Interviewer: How does a nanobody grip a surface where hydrophobic side chains lie between acidic loops and a lysine-bearing helix? That is the problem posed by this DUF6894 domain-containing protein from Rhizobium sp. BK313.

The target sequence is: MARYFFHIRNTGACEKDDEGFELPGIEAVKNLRMAVRKLVMHMATHGEPIVGLSFEVADEKGDIVLVLPFESFLD

The starting nanobody, numbered sequentially rather than by an antibody scheme, is: QVQLAETGGGLVQPGGARTLSCAASESISGFVIMGWYRQAPGKPRELVAEIFSNRVAMYGDSLKGRFTISRDNAANTVNLQMNNLAPEDTALYYCNALQALDDGSPGYWGQGTQVTVSS

The predicted pose of the binder on its target:
Amino acid sequence: MARYFFHIRNTGACEKDDEGFELPGIEAVKNLRMAVRKLVMHMATHGEPIVGLSFEVADEKGDIVLVLPFESFLD
Amino acid sequence: QVQLAETGGGLVQPGGARTLSCAASESISGFVIMGWYRQAPGKPRELVAEIFSNRVAMYGDSLKGRFTISRDNAANTVNLQMNNLAPEDTALYYCNALQALDDGSPGYWGQGTQVTVSS
Repeated sequence: MARYFFHIRNTGACEKDDEGFELPGIEAVKNLRMAVRKLVMHMATHGEPIVGLSFEVADEKGDIVLVLPFESFLD
Repeated sequence: QVQLAETGGGLVQPGGARTLSCAASESISGFVIMGWYRQAPGKPRELVAEIFSNRVAMYGDSLKGRFTISRDNAANTVNLQMNNLAPEDTALYYCNALQALDDGSPGYWGQGTQVTVSS
């Protein structure tokens, strides 16, 4: 188990996740792509803004281990 | 094994409000996605709300604005504020939690709490 922080980038601003989530490891983080895709498709069908939004996932050292740009799921 | 306990159901007048609460037997810091679903008699279970991380929520059709999901990690709860309730909102409301999609976990469901809106 390791703690990962799901920061939200909105254009230039970054909203930090100070609490984090305890997950089995980086592969569990990567598999959240399907849940993020579901979320993004829902936002798109409801006219919510997507451009400029991303999850920036950091480890406990603060290193970014995964970036999930919301618009990348619109293909 | 995680157990989810829903509270806050009951009988409510049309136009009324309710807050449902879902308490987890373990820390919700292990669940990136938590949510609420509902099932009325004779109908399929439907999405009410899901909250991804602590920030981004999605709602079932036409529920945004009336229903608000929130996550309180300090209280170890996920809450559903329901406003302007109508008889159509009568259903058994279930809490749901997901750790990670590929760890083999099917997710966790509560037993449900009944909300009944009188006509």

Designer: All structures and rankings here are computed, and none reflects a measured affinity. Initially, the binder's V32 and F52 meet hydrophobic target residues, while its E50, R55 and K64 pair with the target's K38, E15 and E48. Each variant is compared with the template, the best design so far.

Interviewer: Take G30K/V32D, in the binder's CDR1.

Designer: G30 grazes the target's E22 and L23, and V32 rests against its F21, L23 and L32. The variant ranks far worse, with no reliable pose. Burying an acid among hydrophobic residues is probably costly, though the lysine may share the blame.

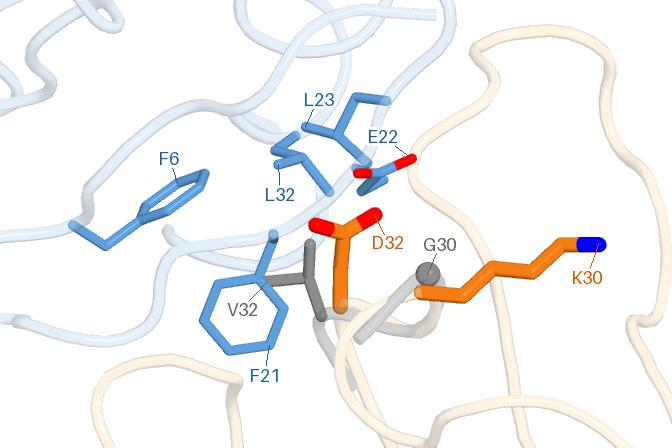
G30K/V32D near target F21, E22, L23 and L32, with old side chains gray, new ones orange and target residues blue. Throughout, dashed lines are the polar contacts of just the one model drawn; the text follows the consensus of the predictions, so the two can differ.

Interviewer: What about R55K/D102N?

Designer: R55, in CDR2, lies against the target's I8, forms a salt bridge with E15 and hydrogen-bonds to the K16 backbone. D102, in CDR3, only brushes target N31. The calculation strongly disfavors the pair and cannot place it confidently. Lysine keeps the charge but may miss arginine's spread of hydrogen bonds; neither replacement is isolated here.

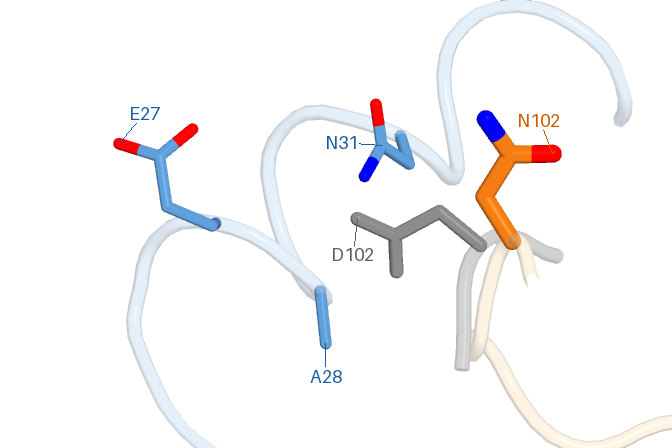
D102N beside target E27, A28 and N31.

Interviewer: And N54D/L101G?

Designer: N54 hydrogen-bonds to the target's E19, while L101 leans on M34 and A35 of its helix. This ranks better and becomes the template. G101 makes a backbone hydrogen bond to target N31, and R55 reaches D17, although D54 sits near the like-charged E19 and F52 loses some packing. Glycine may let CDR3 settle against the helix, but the credit belongs to the pair.

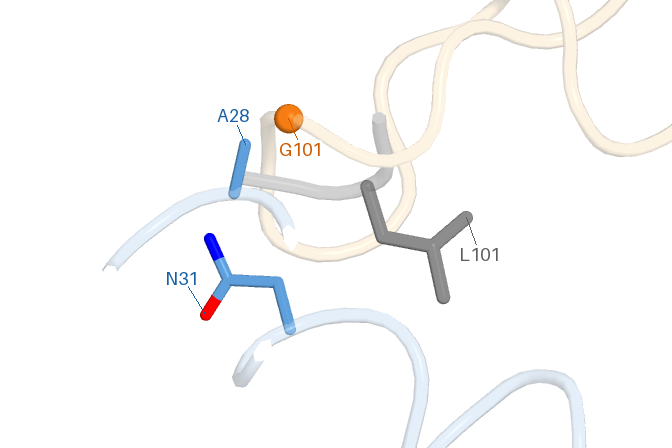
L101G beside target A28 and N31.

Interviewer: How does R55G/A100P fare?

Designer: R55 now lies along the target's I8, E15 and D17, bonding to the E15 and K16 backbone; A100 touches target L32. The result ranks far worse, without a dependable pose. Glycine removes the arginine's side chain and proline restricts CDR3, so either could be responsible.

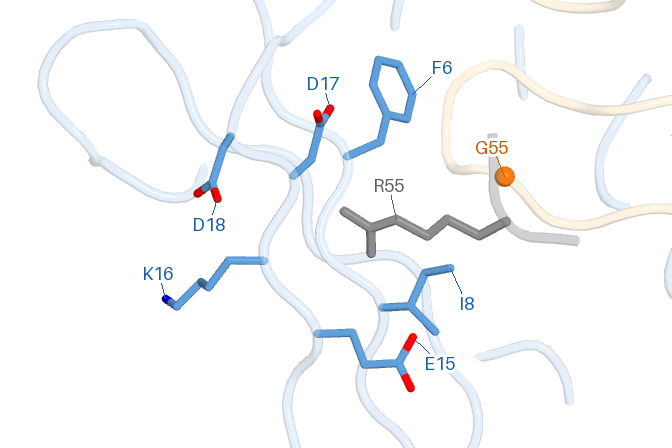
R55G near target I8, E15, K16 and D17.

Interviewer: What happens with D54S?

Designer: D54 is the acid near the target's E19. The ranking is essentially unchanged, so the template stays. Serine just skims target F21. Removing the like charge brings no evident gain, suggesting that it costs little.

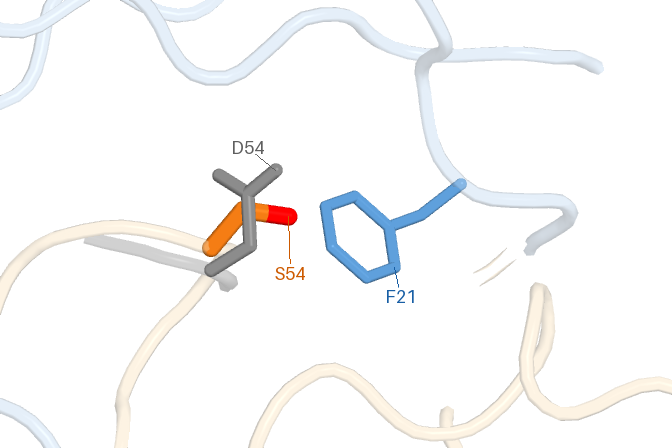
D54S beside target F21.

Interviewer: And R55G alone?

Designer: It removes the same contacts with the target's I8 and E15 through D17. The calculation again strongly disfavors it, and no trustworthy pose emerges. Losing arginine is thus enough without the proline, which suggests it anchors CDR2.

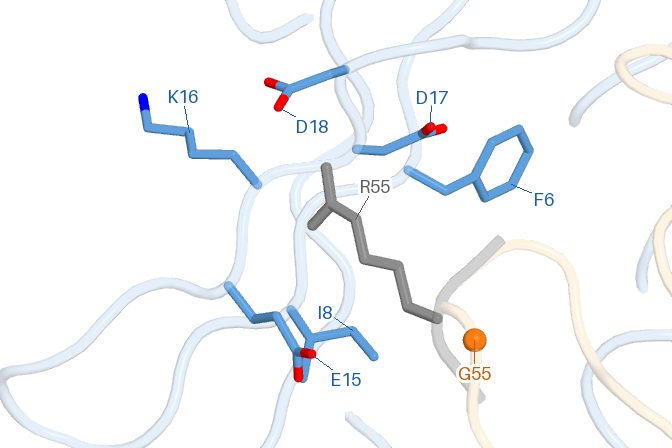
R55G near target I8, E15, K16 and D17.

Interviewer: What does A100W do?

Designer: A100 sits against the target's L32. The variant ranks worse. Tryptophan touches both L23 and L32, and binder R55 regains its salt bridge with E15, so lost contacts don't explain it. The ring may be too bulky to fit comfortably.

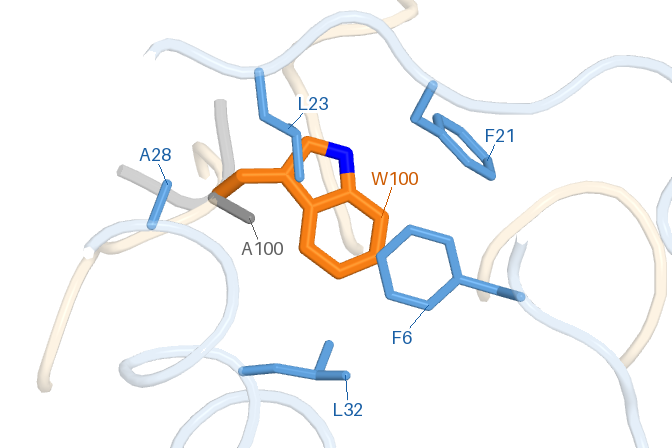
A100W near target L23, A28 and L32.

Interviewer: How about V32I?

Designer: V32 nestles among the target's F6, F21 and L32. Isoleucine is disfavored. It keeps those partners, while binder F52 gains V36 and F55 and binder V56 loses F55. Perhaps the extra carbon crowds a snug site and nudges CDR2.

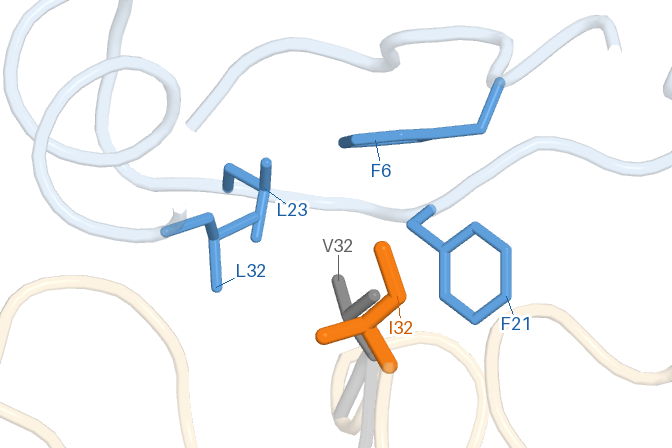
V32I among target F6, F21, L23 and L32.

Interviewer: And S53T, in CDR2?

Designer: S53 touches the target's F21. The calculation favors threonine, and it enters the template. T53 meets target F6, F21 and F55, and D54 is no longer close to E19. The added methyl probably fills a small gap among the aromatic rings.

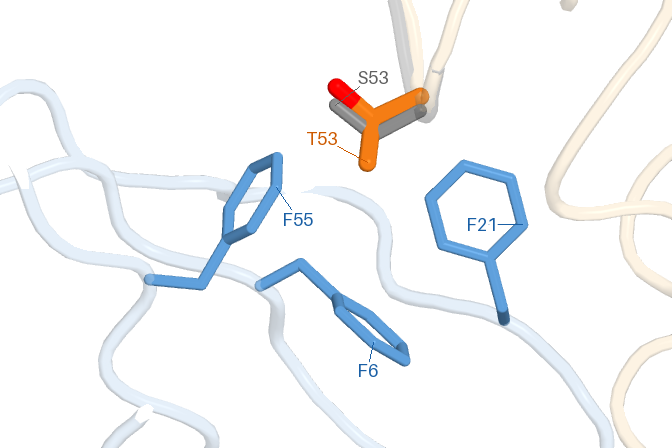
S53T among target F6, F21 and F55.

Interviewer: What comes of R55D?

Designer: R55 still contacts the target's I8 and the stretch from E15 to D17. Aspartate ranks far worse, leaving the pose uncertain. It is short, cannot donate arginine's hydrogen bonds and would face acidic residues, all plausible reasons.

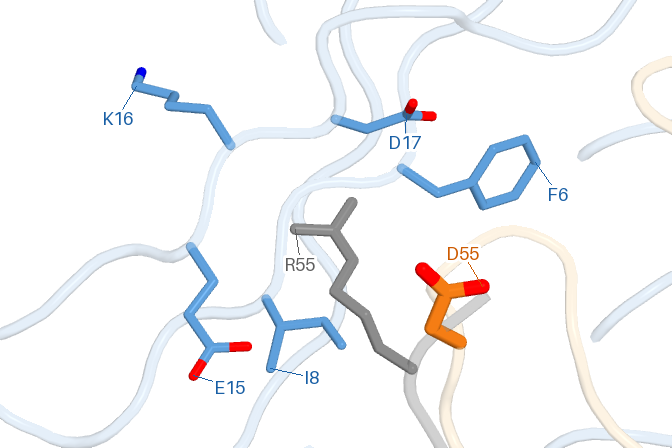
R55D near target I8, E15, K16 and D17.

Interviewer: What of P106Y, in CDR3?

Designer: P106 has no consistent contact with the target. The variant ranks better and is carried forward. Tyrosine has no consistent contact either, but binder Y37 now hydrogen-bonds to target K38, and the D102 backbone to N31. Meanwhile R55 loses its bond to the E15 backbone and A100 its contact with L23. The benefit seems indirect, perhaps a change in loop shape.

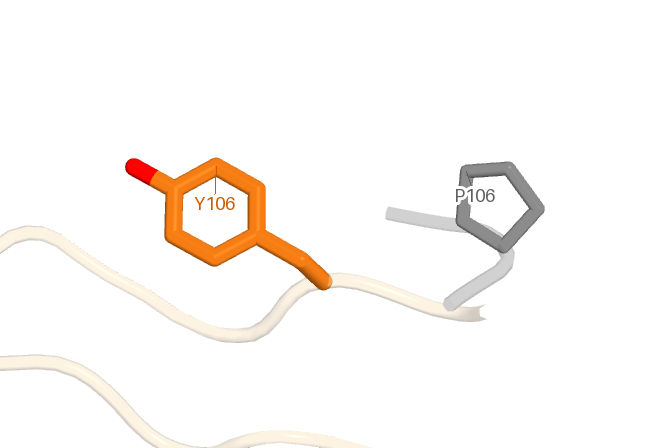
P106Y, with no target residue close enough to draw.

Interviewer: And I33M?

Designer: I33, in CDR1, rests on the target's A35. The two rank about level, so isoleucine stays. Methionine touches the same alanine, and binder F52 picks up V36 and F55. Either hydrophobic side chain apparently suffices.

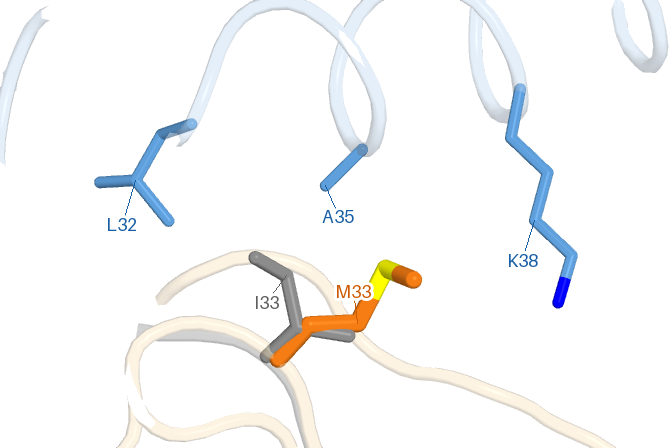
I33M near target L32, A35 and K38.

Interviewer: How does V32Y/F52L compare?

Designer: V32 fits among the target's F6, F21, L23 and L32, while F52 covers A35 and L39. The pair is heavily disfavored, with no credible pose. Tyrosine may overfill a site where even isoleucine ranks worse, and leucine may cover the helix less well, but their effects cannot be separated.

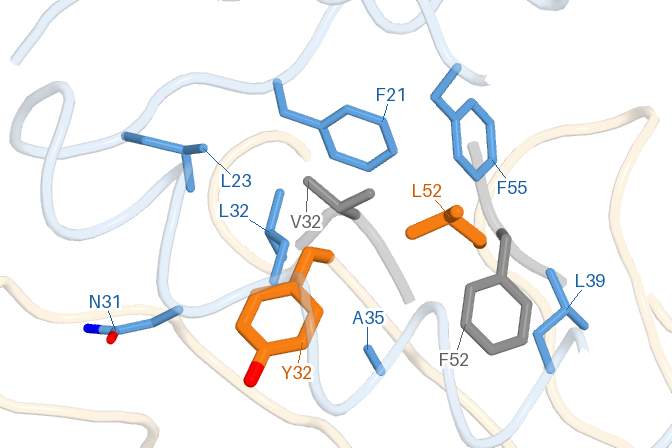
V32Y/F52L near target F21, L32, A35 and L39.

Interviewer: What about D54L/G104Y?

Designer: D54 now skims the target's F21, and G104, in CDR3, its N31. This variant ranks far worse. L54 lies against target E19 and F21 and Y104 grazes M34, while A100 loses A28 and D102 its backbone bond to N31. Leucine may suit the acidic loop poorly, or losing glycine may distort CDR3.

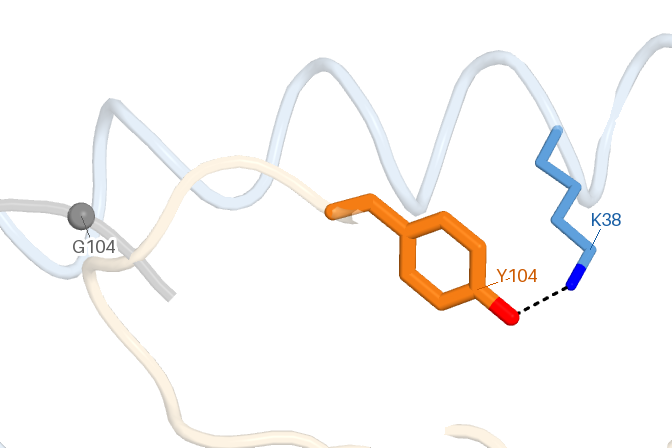
G104Y near target K38.

Interviewer: And S29R/G107N?

Designer: S29, in CDR1, shares a backbone hydrogen bond with the target's E22; G107, in CDR3, has no lasting contact. The calculation favors the pair, making it the template. R29 keeps that bond, forms a salt bridge with target D17, bonds to the G20 backbone and lies against F21. N107 stays clear of the target, and D54 is now near the like-charged D17. Arginine complementing the acidic loop is the likeliest explanation, though no variant isolates it.

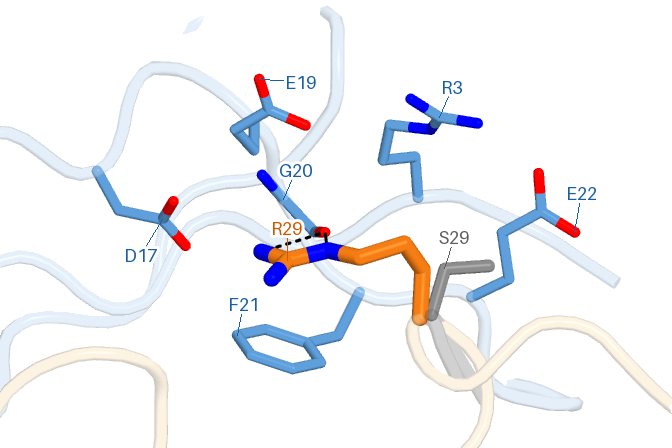
S29R near target D17, G20, F21 and E22.

Interviewer: What happens with T53Y/G104N?

Designer: T53 sits among the target's F6, F21 and F55, and G104 brushes N31. The combination ranks far worse, and the pose moves. Y53 keeps F6 and F21 but loses F55; N104 makes no steady contact. R29 gives up D17, G20 and F21 and approaches the target's positive R3. Tyrosine may be too large for the gap, although losing G104 could also matter.

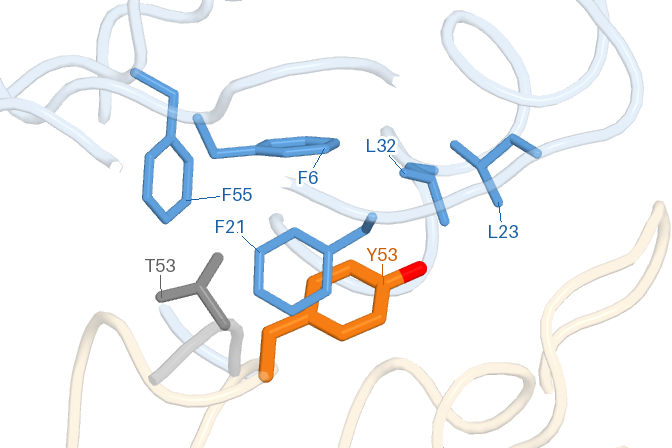
T53Y near target F6, F21 and F55.

Interviewer: How does D103R do?

Designer: D103, in CDR3, only grazes the target's N31. The ranking hardly moves, and the template stands. Arginine grazes the same residue, so charge here seems unimportant.

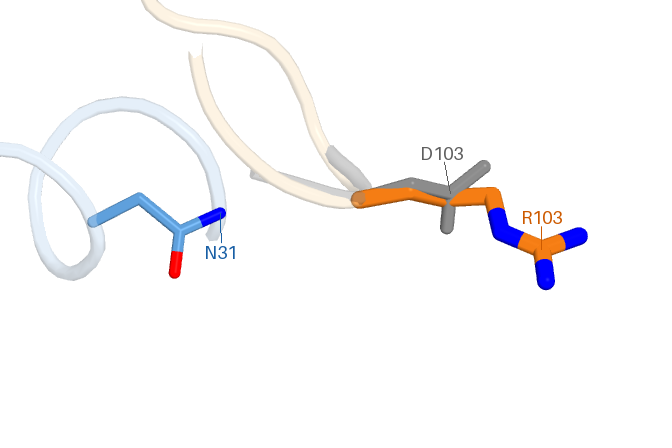
D103R beside target N31.

Interviewer: And D54I?

Designer: D54 lies near the target's acidic D17. Isoleucine ranks worse. It only brushes D17 and F21, while binder R29 trades its D17, G20 and F21 contacts for a bond to the E19 backbone. Since serine was tolerated earlier, the trouble is probably hydrophobic bulk disturbing R29 rather than the missing charge.

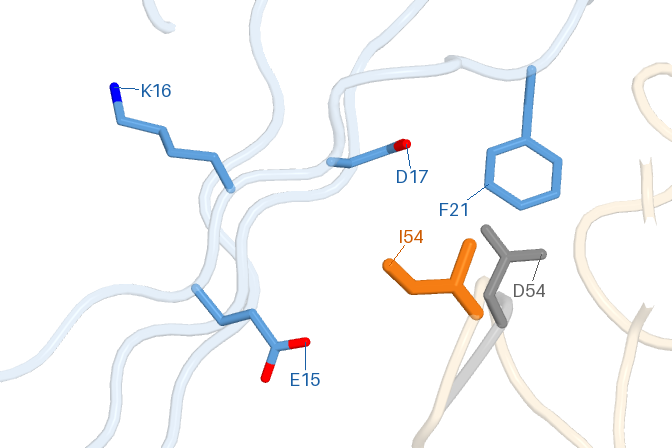
D54I near target D17 and F21.

Interviewer: Which design comes out best overall?

Designer: The one carrying S29R/S53T/N54D/L101G/P106Y/G107N. It ranks far better than the start, with a confidently predicted interface.

Its sequence is: QVQLAETGGGLVQPGGARTLSCAASESIRGFVIMGWYRQAPGKPRELVAEIFTDRVAMYGDSLKGRFTISRDNAANTVNLQMNNLAPEDTALYYCNALQAGDDGSYNYWGQGTQVTVSS

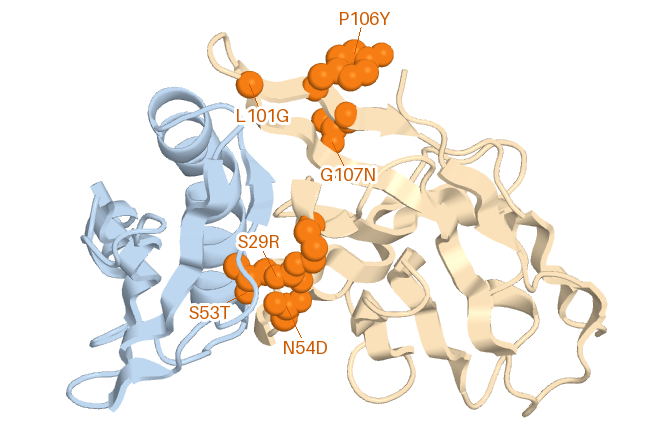
The final complex, with the target pale blue, the binder pale orange and side chains that differ from the start as orange spheres.

Interviewer: So what does this target want from a binder?

Designer: The predictions favor compact side chains against its hydrophobic patch: V32 and T53 by the target's F6 and F21, and A100 by its L32. Binder F52, V56 and M58 cover target L39, and position 33 accepts isoleucine or methionine. The acidic stretch calls for R55 at target E15 and probably R29 at D17, with a small polar residue at binder position 54. In the favored design, the G101 and D102 backbones bond to target N31, tyrosine at 106 seems to help indirectly, and E50 and K64 keep their salt bridges to K38 and E48.

The calculation argues against replacing R55, enlarging V32 or A100, or putting hydrophobic bulk at 54. Charge at 32, a ring at 53 and replacing G104 also look risky, though each appears only alongside another replacement.